Side-chain replacements in a nanobody modelled against an acyl carrier protein

A tryptophan on a helix near the N terminus was the most distinctive residue of the site. The target was an acyl carrier protein from Thermodesulfobacteriota, and the binder was a 124-residue nanobody.

Target sequence: MGTLQNIFNNSLDEWVIMENKIKALFADVLQISSDQINDRSTPYTIEAWDSLNHLNLIASFEEEFSIDIDPEEIPLMMVSYLQFKTYILNKLG

Starting nanobody: QVQLQESGGGLEQAGDSLRLSCAASGLIEGFLGMGWFRQAPGKEREFVAYISLFGGRTYYTNSVKGRFTISRDNAKNTVYLQMNSLKPEDTAVYYCARFEIRDDEDEIEPELYWGQGTQVTVSS

Backbone model:
């Protein structure tokens, strides 16, 4: 049975493509290399990730992906790149 | 910790319709999509339908194509299985499943999380 394997491969491909788009935009807004970003990155490990740039990130992602980010979630998205990415991925889904 | 809660099972007559629901709760890292499997008495659990997170691609086992429809409500993080033209052969416990990736070092594998199941019985 190849059906489940095809489902997994296609779903993984879609997820990886979207994850790469998120990282690229994140890096572009902060004007840093994508290589500086991983799931453990935080405002303490990325100097450019401050309160002002976080609001720039929010605005850029809302515009690029045509989404409305819940105001209550905005502070939580600054906890780590993993938290930021996870919220965006779940919002786009 | 992710929990899946199925609902909507019951006793139906052949030709009737039924809609199953599956609600997921919890934070989802590596979430790929959700689907349905079923297990008839004395048989192995088999794939029924799946919907991917991105793109909304749907997949069906051949025996349900044209009769069953899987859909998703993004706002409620809920997946539905609309079951039309039910047959006695559809009798089974239906399990909601969520597909996730597990990134264990150099290996990316699918991981399935199952609900408790809901009984669907179709009499002729």
């Amino acid at each position: 049975m190849g059906t489940l394997q095809n489902i997994f491969n296609n779903s993984l491909d879609e997820w990886v493509i979207m994850e790469n788009k998120i990282k690229a935009l994140f890096a572009d807004v902060l004007q840093i290399s994508s290589d500086q970003i991983n799931d453990r990155s935080t405002p303490y490990t990325i100097e450019a990730w401050d309160s002002l740039n976080h609001l720039n990130l929010i605005a850029s992602f809302e515009e690029e992906f045509s989404i409305d980010i819940d105001p209550e979630e905005i502070p939580l998205m600054m906890v780590s790149y993993l938290q930021f990415k996870t919220y965006i991925l779940n919002k786009l889904g | 910790q992710v929990q899946l809660q199925e609902s909507g099972g019951g006793l139906e007559q052949a030709g009737d319709s039924l809609r199953l629901s599956c609600a997921a709760s919890g934070l989802i890292e590596g979430f790929l999509g959700m689907g349905w499997f079923r297990q008839a008495p004395g048989k192995e659990r088999e794939f029924v339908a799946y919907i991917s997170l991105f793109g909304g691609r749907t997949y069906y086992t051949n025996s349900v194509k044209g009769r069953f429809t899987i859909s998703r409500d993004n706002a409620k993080n809920t997946v539905y299985l609309q079951m039309n033209s039910l047959k006695p052969e559809d009798t089974a416990v239906y399990y909601c499943a969520r597909f996730e990736i597990r990134d264990d070092e150099d290996e990316i594998e699918p991981e399935l999380y199952w609900g408790q199941g809901t009984q669907v019985t179709v009499s002729s």

All structures and all changes in binding were computational predictions, and none was confirmed by measurement. Residues are numbered sequentially along each chain, not by an antibody scheme. Each candidate was made from, and compared with, the best design so far, called the template. Replacements were always in the binder.

1. Versus the template, the candidate changing leucine 32 to histidine and serine 52 to arginine was predicted to bind far worse. In CDR1, Leu32 had packed against the target's Phe8, Ser11 and Trp15, while Ser52 in CDR2 had hydrogen-bonded to its Glu14. No reliable complex emerged. A polar ring on a largely nonpolar patch, or a long chain replacing a small one, could have been responsible.

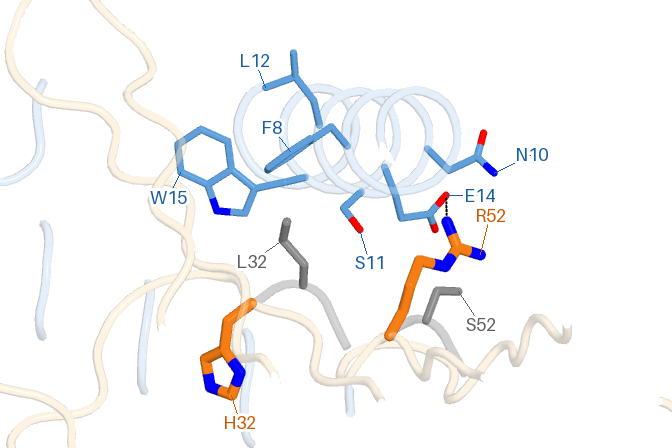
Leucine 32 to histidine and serine 52 to arginine near target Phe8, Ser11, Glu14 and Trp15, with old side chains gray, new ones orange and target residues blue. The close-ups each come from a single predicted structure, whose polar contacts are dashed; a bond that most other predictions lack is treated as absent in the text.

2. Following the replacement of leucine 32 with isoleucine and arginine 57 with asparagine, predicted binding was essentially unaltered. Ile32 kept leucine's contacts, and Asn57 in CDR2 exchanged a salt bridge to target Glu14 for a hydrogen bond, suggesting that the charge was dispensable. The template was retained.

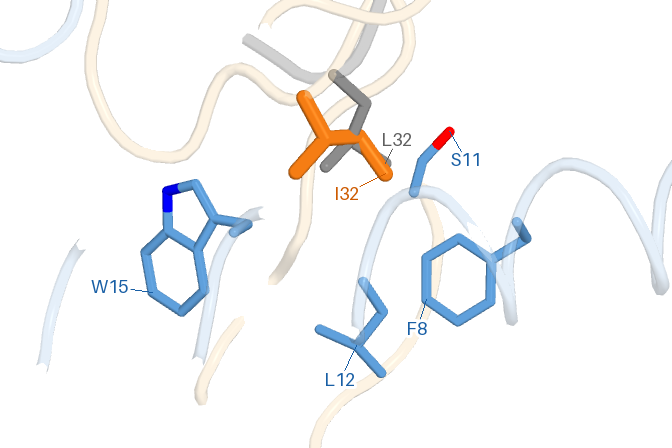
Leucine 32 to isoleucine beside target Phe8, Ser11, Leu12 and Trp15.

3. Consider glutamate 29 to tryptophan, tyrosine 59 to isoleucine and isoleucine 101 to leucine. Relative to the template, computed affinity was lowered. Glu29 (CDR1) had touched target Leu82, and Ile101 (CDR3) had rested on Leu12 and Trp15. Tyr59 (CDR2) had packed on Ile7 and formed a hydrogen bond to Asn10 that an isoleucine side chain cannot make. The candidate's placement was uncertain, and no single replacement could be blamed.

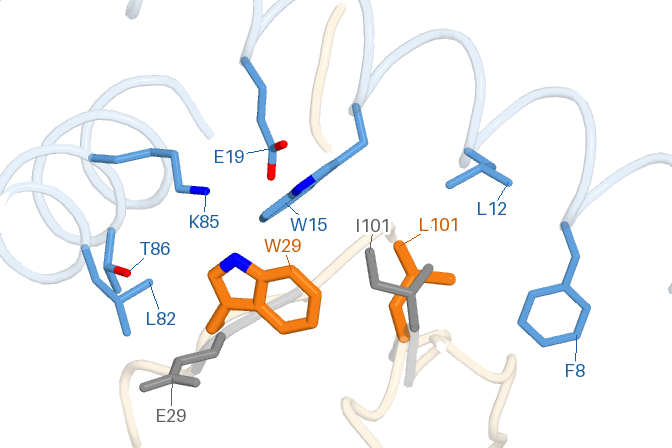
Glutamate 29 to tryptophan and isoleucine 101 to leucine near target Leu12, Trp15 and Leu82.

4. All told, the candidate changing glycine 30 to proline and arginine 57 to proline was predicted to bind more weakly. Gly30 in CDR1 had only grazed target Trp15, and Arg57 had paired with Glu14. No dependable pose was found. Because asparagine had been tolerated at 57, proline's restriction of the loop backbones seemed a likelier cause than the lost charge.

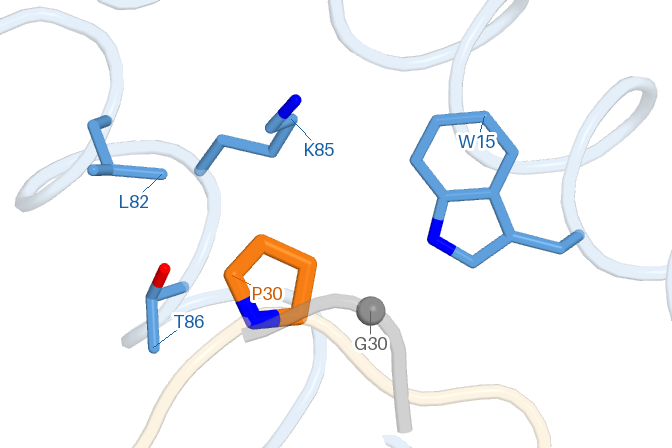
Glycine 30 to proline near target Trp15, Leu82, Lys85 and Thr86.

5. When isoleucine 101 to tryptophan was introduced alone, modelled binding held steady. The larger ring kept target Leu12 and reached Phe8 but gave up Trp15. Elsewhere, the binder's Ile28 lost its backbone hydrogen bond to Asn90, and Glu29 left Leu82. Gains and losses may have cancelled, and the template stayed.

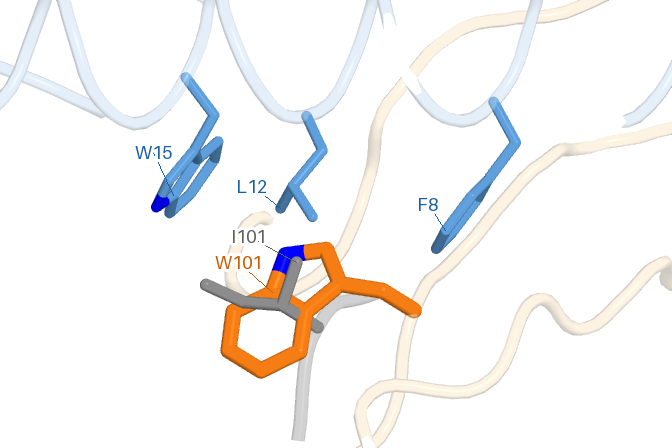
Isoleucine 101 to tryptophan beside target Phe8, Leu12 and Trp15.

6. Versus the template, the candidate changing serine 52 to histidine and isoleucine 101 to tyrosine was predicted to bind worse. Its pose was too uncertain to show what became of the contacts with target Glu14, Leu12 and Trp15. Position 101 had already accepted a large ring, so crowding at 52 was plausible, although tyrosine's hydroxyl might also have suited the nonpolar patch poorly.

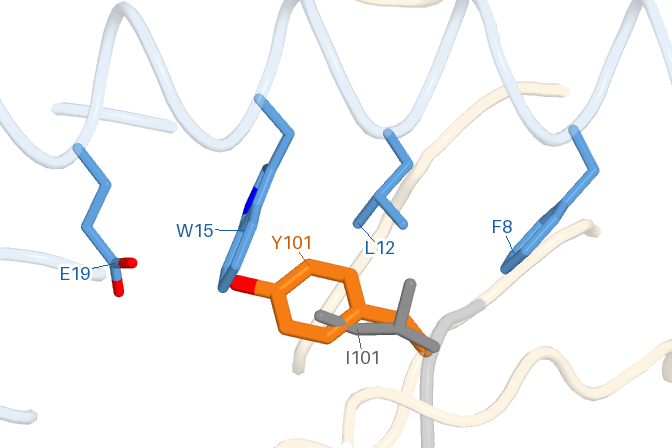
Isoleucine 101 to tyrosine, overlaid on the template's pose, near target Phe8, Leu12, Trp15 and Glu19.

7. Following the replacement of phenylalanine 31 with tyrosine and isoleucine 101 with proline, predicted binding was reduced. Phe31 in CDR1 had scarcely met target Trp15, whereas Ile101 had packed against both it and Leu12. Proline may have shortened that reach or distorted CDR3, but there was no trustworthy pose to confirm either.

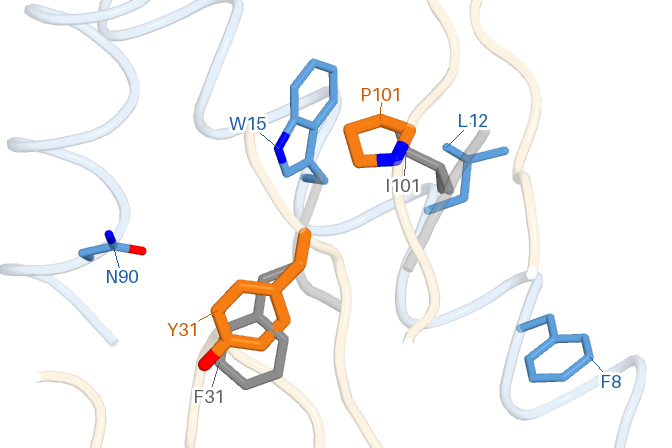
Isoleucine 101 to proline and phenylalanine 31 to tyrosine near target Phe8, Leu12, Trp15 and Asn90.

8. Consider phenylalanine 54 to tryptophan. Computed affinity fell below that of the template. Phe54 in CDR2 had nestled among target Glu14, Trp15, Met18, Leu89, Leu92 and Gly93, where the N-terminal helix met the C-terminal end. The candidate could not be placed reliably, and this mostly nonpolar pocket probably fitted phenylalanine better than the bulkier indole.

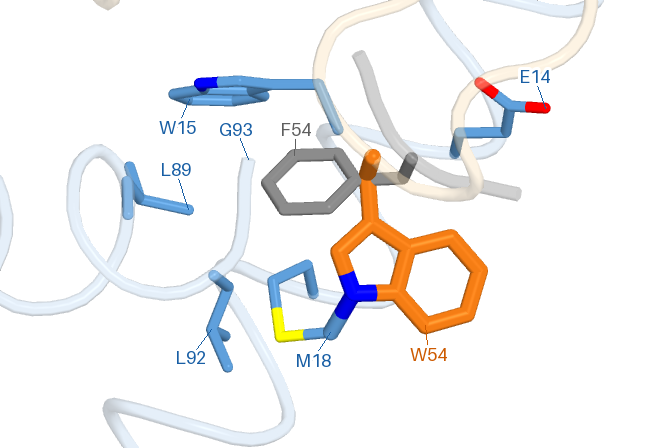
Phenylalanine 54 to tryptophan among target Glu14, Trp15, Met18, Leu89, Leu92 and Gly93.

9. All told, the candidate changing proline 110 to leucine was predicted to bind more strongly. Both residues packed on target Phe8 from CDR3, and the binder's Leu27 gained a contact with Tyr87. Leucine may have covered the aromatic ring better or freed the loop's backbone. This candidate became the template.

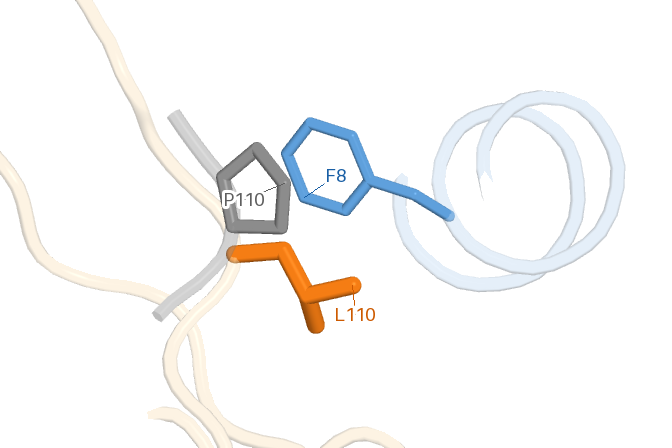
Proline 110 to leucine beside target Phe8.

10. When glutamate 29 to tyrosine, isoleucine 101 to tryptophan and isoleucine 108 to valine were introduced, modelled binding tightened. Tyr29 kept target Leu82, added packing on Trp15 and Lys85, and hydrogen-bonded to Glu19 and Lys85, uses suited to a ring with a polar tip. Trp101 and Val108, both in CDR3, kept their predecessors' contacts and added Phe8. The Leu27 contact with Tyr87 and the Ile28 bond to Asn90 were lost. The credit could not be divided, and all three replacements were carried forward.

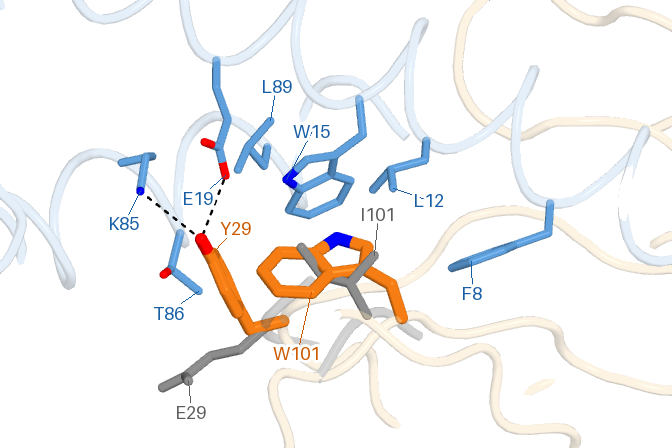
Glutamate 29 to tyrosine and isoleucine 101 to tryptophan near target Phe8, Leu12, Trp15, Glu19 and Lys85.

11. Versus the template, the candidate changing glycine 55 to phenylalanine and tryptophan 101 to phenylalanine was predicted to bind better. Gly55 in CDR2 had only brushed target Glu14, whereas Phe55 packed on Glu14 and Ile17 and made a backbone hydrogen bond to Glu14. Phe101 preserved the contacts with Phe8, Leu12 and Trp15. The binder's Phe54 regained Gly93, while Tyr29 stopped packing on Lys85. Newly covered helix surface was a plausible, though not isolated, source of the gain. Both replacements entered the template.

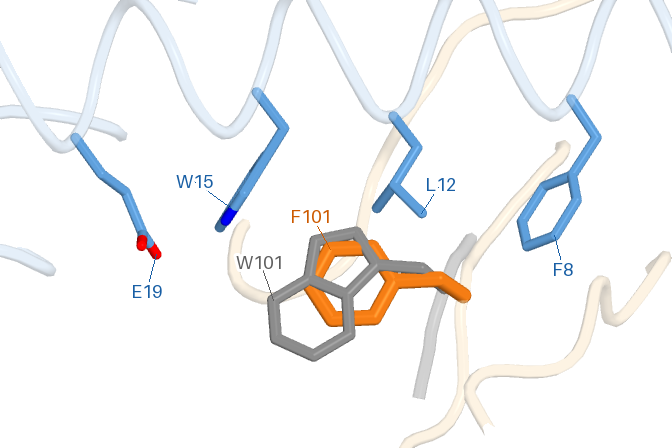
Tryptophan 101 to phenylalanine near target Phe8, Leu12, Trp15 and Glu19.

12. Following the replacement of leucine 53 with arginine and phenylalanine 101 with tryptophan, predicted binding was about the same. Arg53 in CDR2 kept leucine's contact with target Gly93 and added a hydrogen bond to the Leu89 backbone. Trp101 touched the same residues as Phe101, but the binder's Phe54 lost Gly93, perhaps offsetting the new bond. Neither replacement was adopted from this candidate.

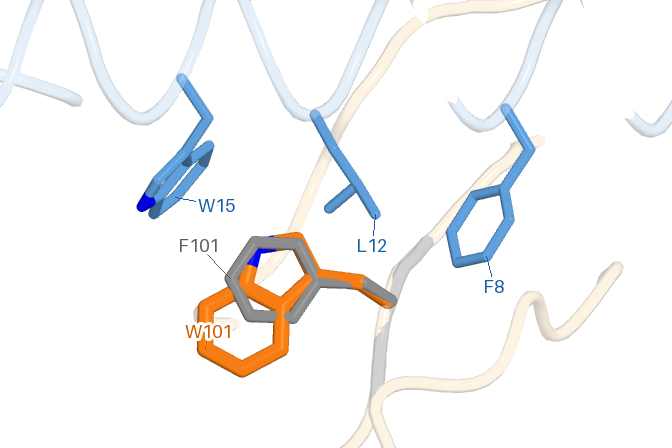
Phenylalanine 101 to tryptophan beside target Phe8, Leu12 and Trp15.

13. Consider tyrosine 59 to isoleucine, glutamate 109 to alanine and leucine 110 to isoleucine. Relative to the template, computed affinity was lowered. Ile59 still packed on target Ile7 but lost the hydrogen bond to Asn10. In CDR3, Ala109 gave up a marginal contact with Phe8, while Ile110 stayed on that ring. The binder's Leu32 gained Leu12, but Phe47 left Leu4 and Phe101 left Phe8. The missing bond and the thinner packing may both have contributed.

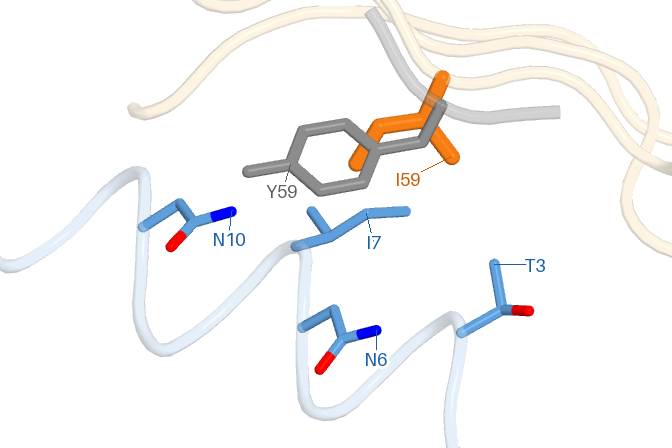
Tyrosine 59 to isoleucine near target Thr3, Asn6, Ile7 and Asn10.

14. All told, the candidate changing phenylalanine 31 to tyrosine and leucine 53 to arginine was predicted to bind more strongly. Tyr31, like Phe31, hardly touched target Trp15. Arg53 kept the packing on Gly93 and hydrogen-bonded to Asn90 and to the backbones of Leu89 and Gly93, while the binder's Arg57 lost its salt bridge to Glu14. Arginine suits the free carbonyls at a helix end, but it had brought no net gain in candidate 12, so any benefit apparently depended on the accompanying residues. Both replacements were carried forward.

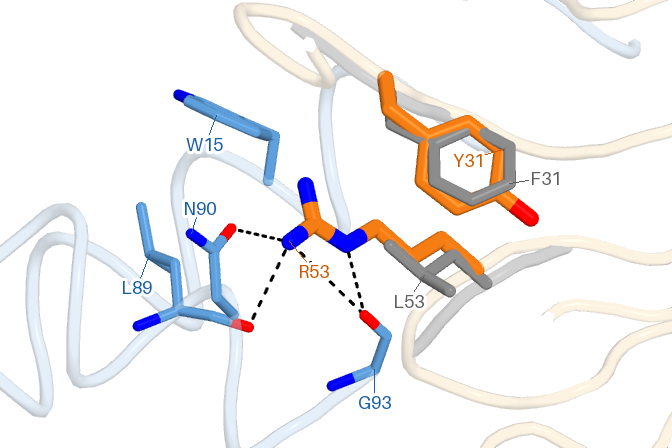
Leucine 53 to arginine and phenylalanine 31 to tyrosine near target Trp15, Leu89, Asn90 and Gly93.

15. When glutamate 109 to isoleucine was introduced, modelled binding remained steady. Either side chain only skimmed target Phe8, so charge at this peripheral position seemed to matter little. The template was kept.

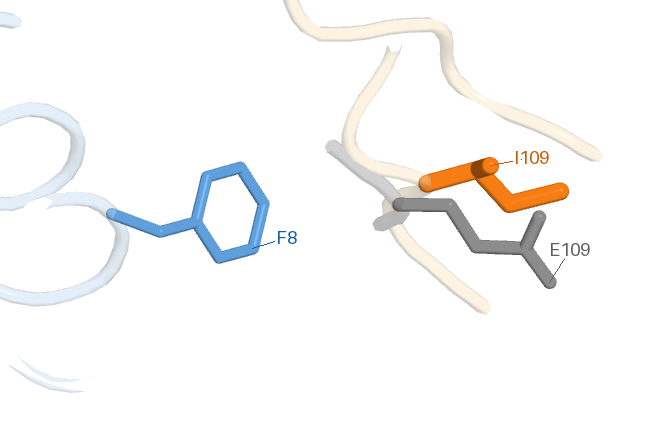
Glutamate 109 to isoleucine near target Phe8.

16. Versus the template, the candidate changing phenylalanine 54 to serine, phenylalanine 55 to tyrosine and tyrosine 59 to alanine was predicted to bind far worse. Ser54 touched only target Glu14, abandoning Trp15, Met18, Leu89, Leu92 and Gly93. Tyr55 kept its predecessor's contacts and added Met18, while Ala59 kept Ile7 but lost the bond to Asn10. The binder's Arg57 regained Glu14, and Arg53 gained packing on Leu89 but lost its bond to Gly93. The emptied pocket was the likeliest cause, although it was not tested alone.

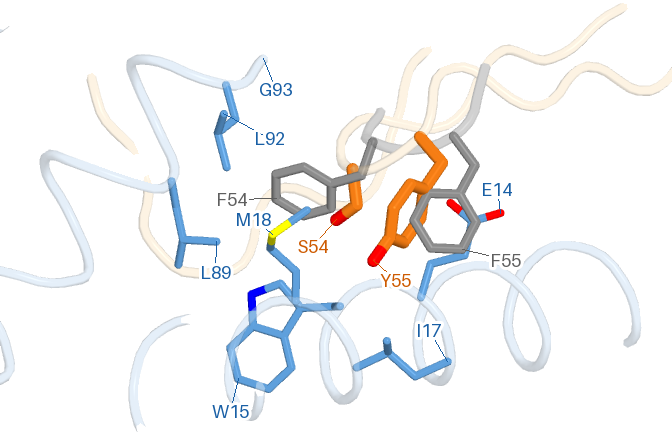
Phenylalanine 54 to serine and phenylalanine 55 to tyrosine among target Glu14, Trp15, Ile17, Met18, Leu89 and Leu92.

Candidate 14 was the best design overall, with a confidently modelled interface and far better predicted binding than the starting nanobody. It carried Tyr29, Tyr31, Arg53, Phe55, Phe101, Val108 and Leu110, although Tyr29's earlier contacts did not persist in the final model.

Final nanobody: QVQLQESGGGLEQAGDSLRLSCAASGLIYGYLGMGWFRQAPGKEREFVAYISRFFGRTYYTNSVKGRFTISRDNAKNTVYLQMNSLKPEDTAVYYCARFEFRDDEDEVELELYWGQGTQVTVSS

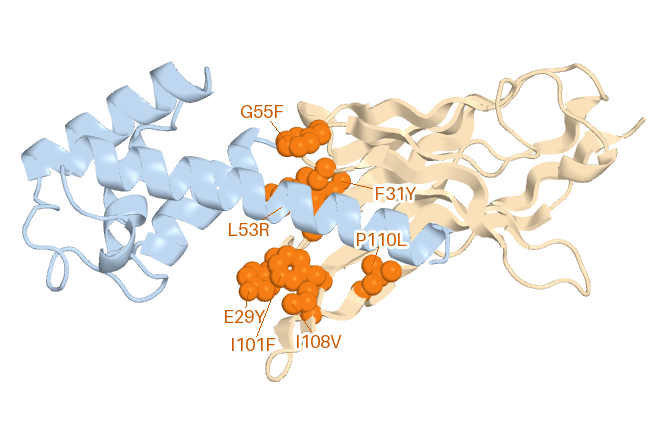
The final complex, with the target pale blue, the binder pale orange and side chains that differ from the start shown as orange spheres.

For this target, the predictions favored nonpolar coverage of the N-terminal helix. The binder's Leu32, Phe101, Val108 and Leu110 together covered target Phe8, Leu12 and Trp15, while framework Phe37 and Phe47, with Phe99 of CDR3, covered Leu4 and Ile7. In CDR2, the models favored phenylalanine at 54 for the pocket formed by target Trp15, Met18, Leu89 and Leu92, and an aromatic ring at 55 over Glu14 and Ile17. Hydrogen bonds bordered this packing, from the binder's Tyr50 to Ser11, small Ser52 to Glu14, Tyr59 to Asn10 and Arg53 to the target's C-terminal end. Charge at binder positions 57 and 109 appeared optional. The predictions disfavored tryptophan at 54 and, with less certainty because the replacements came in groups, serine at 54, bulky residues at 52, histidine at 32, loss of tyrosine at 59, and proline at 30, 57 or 101.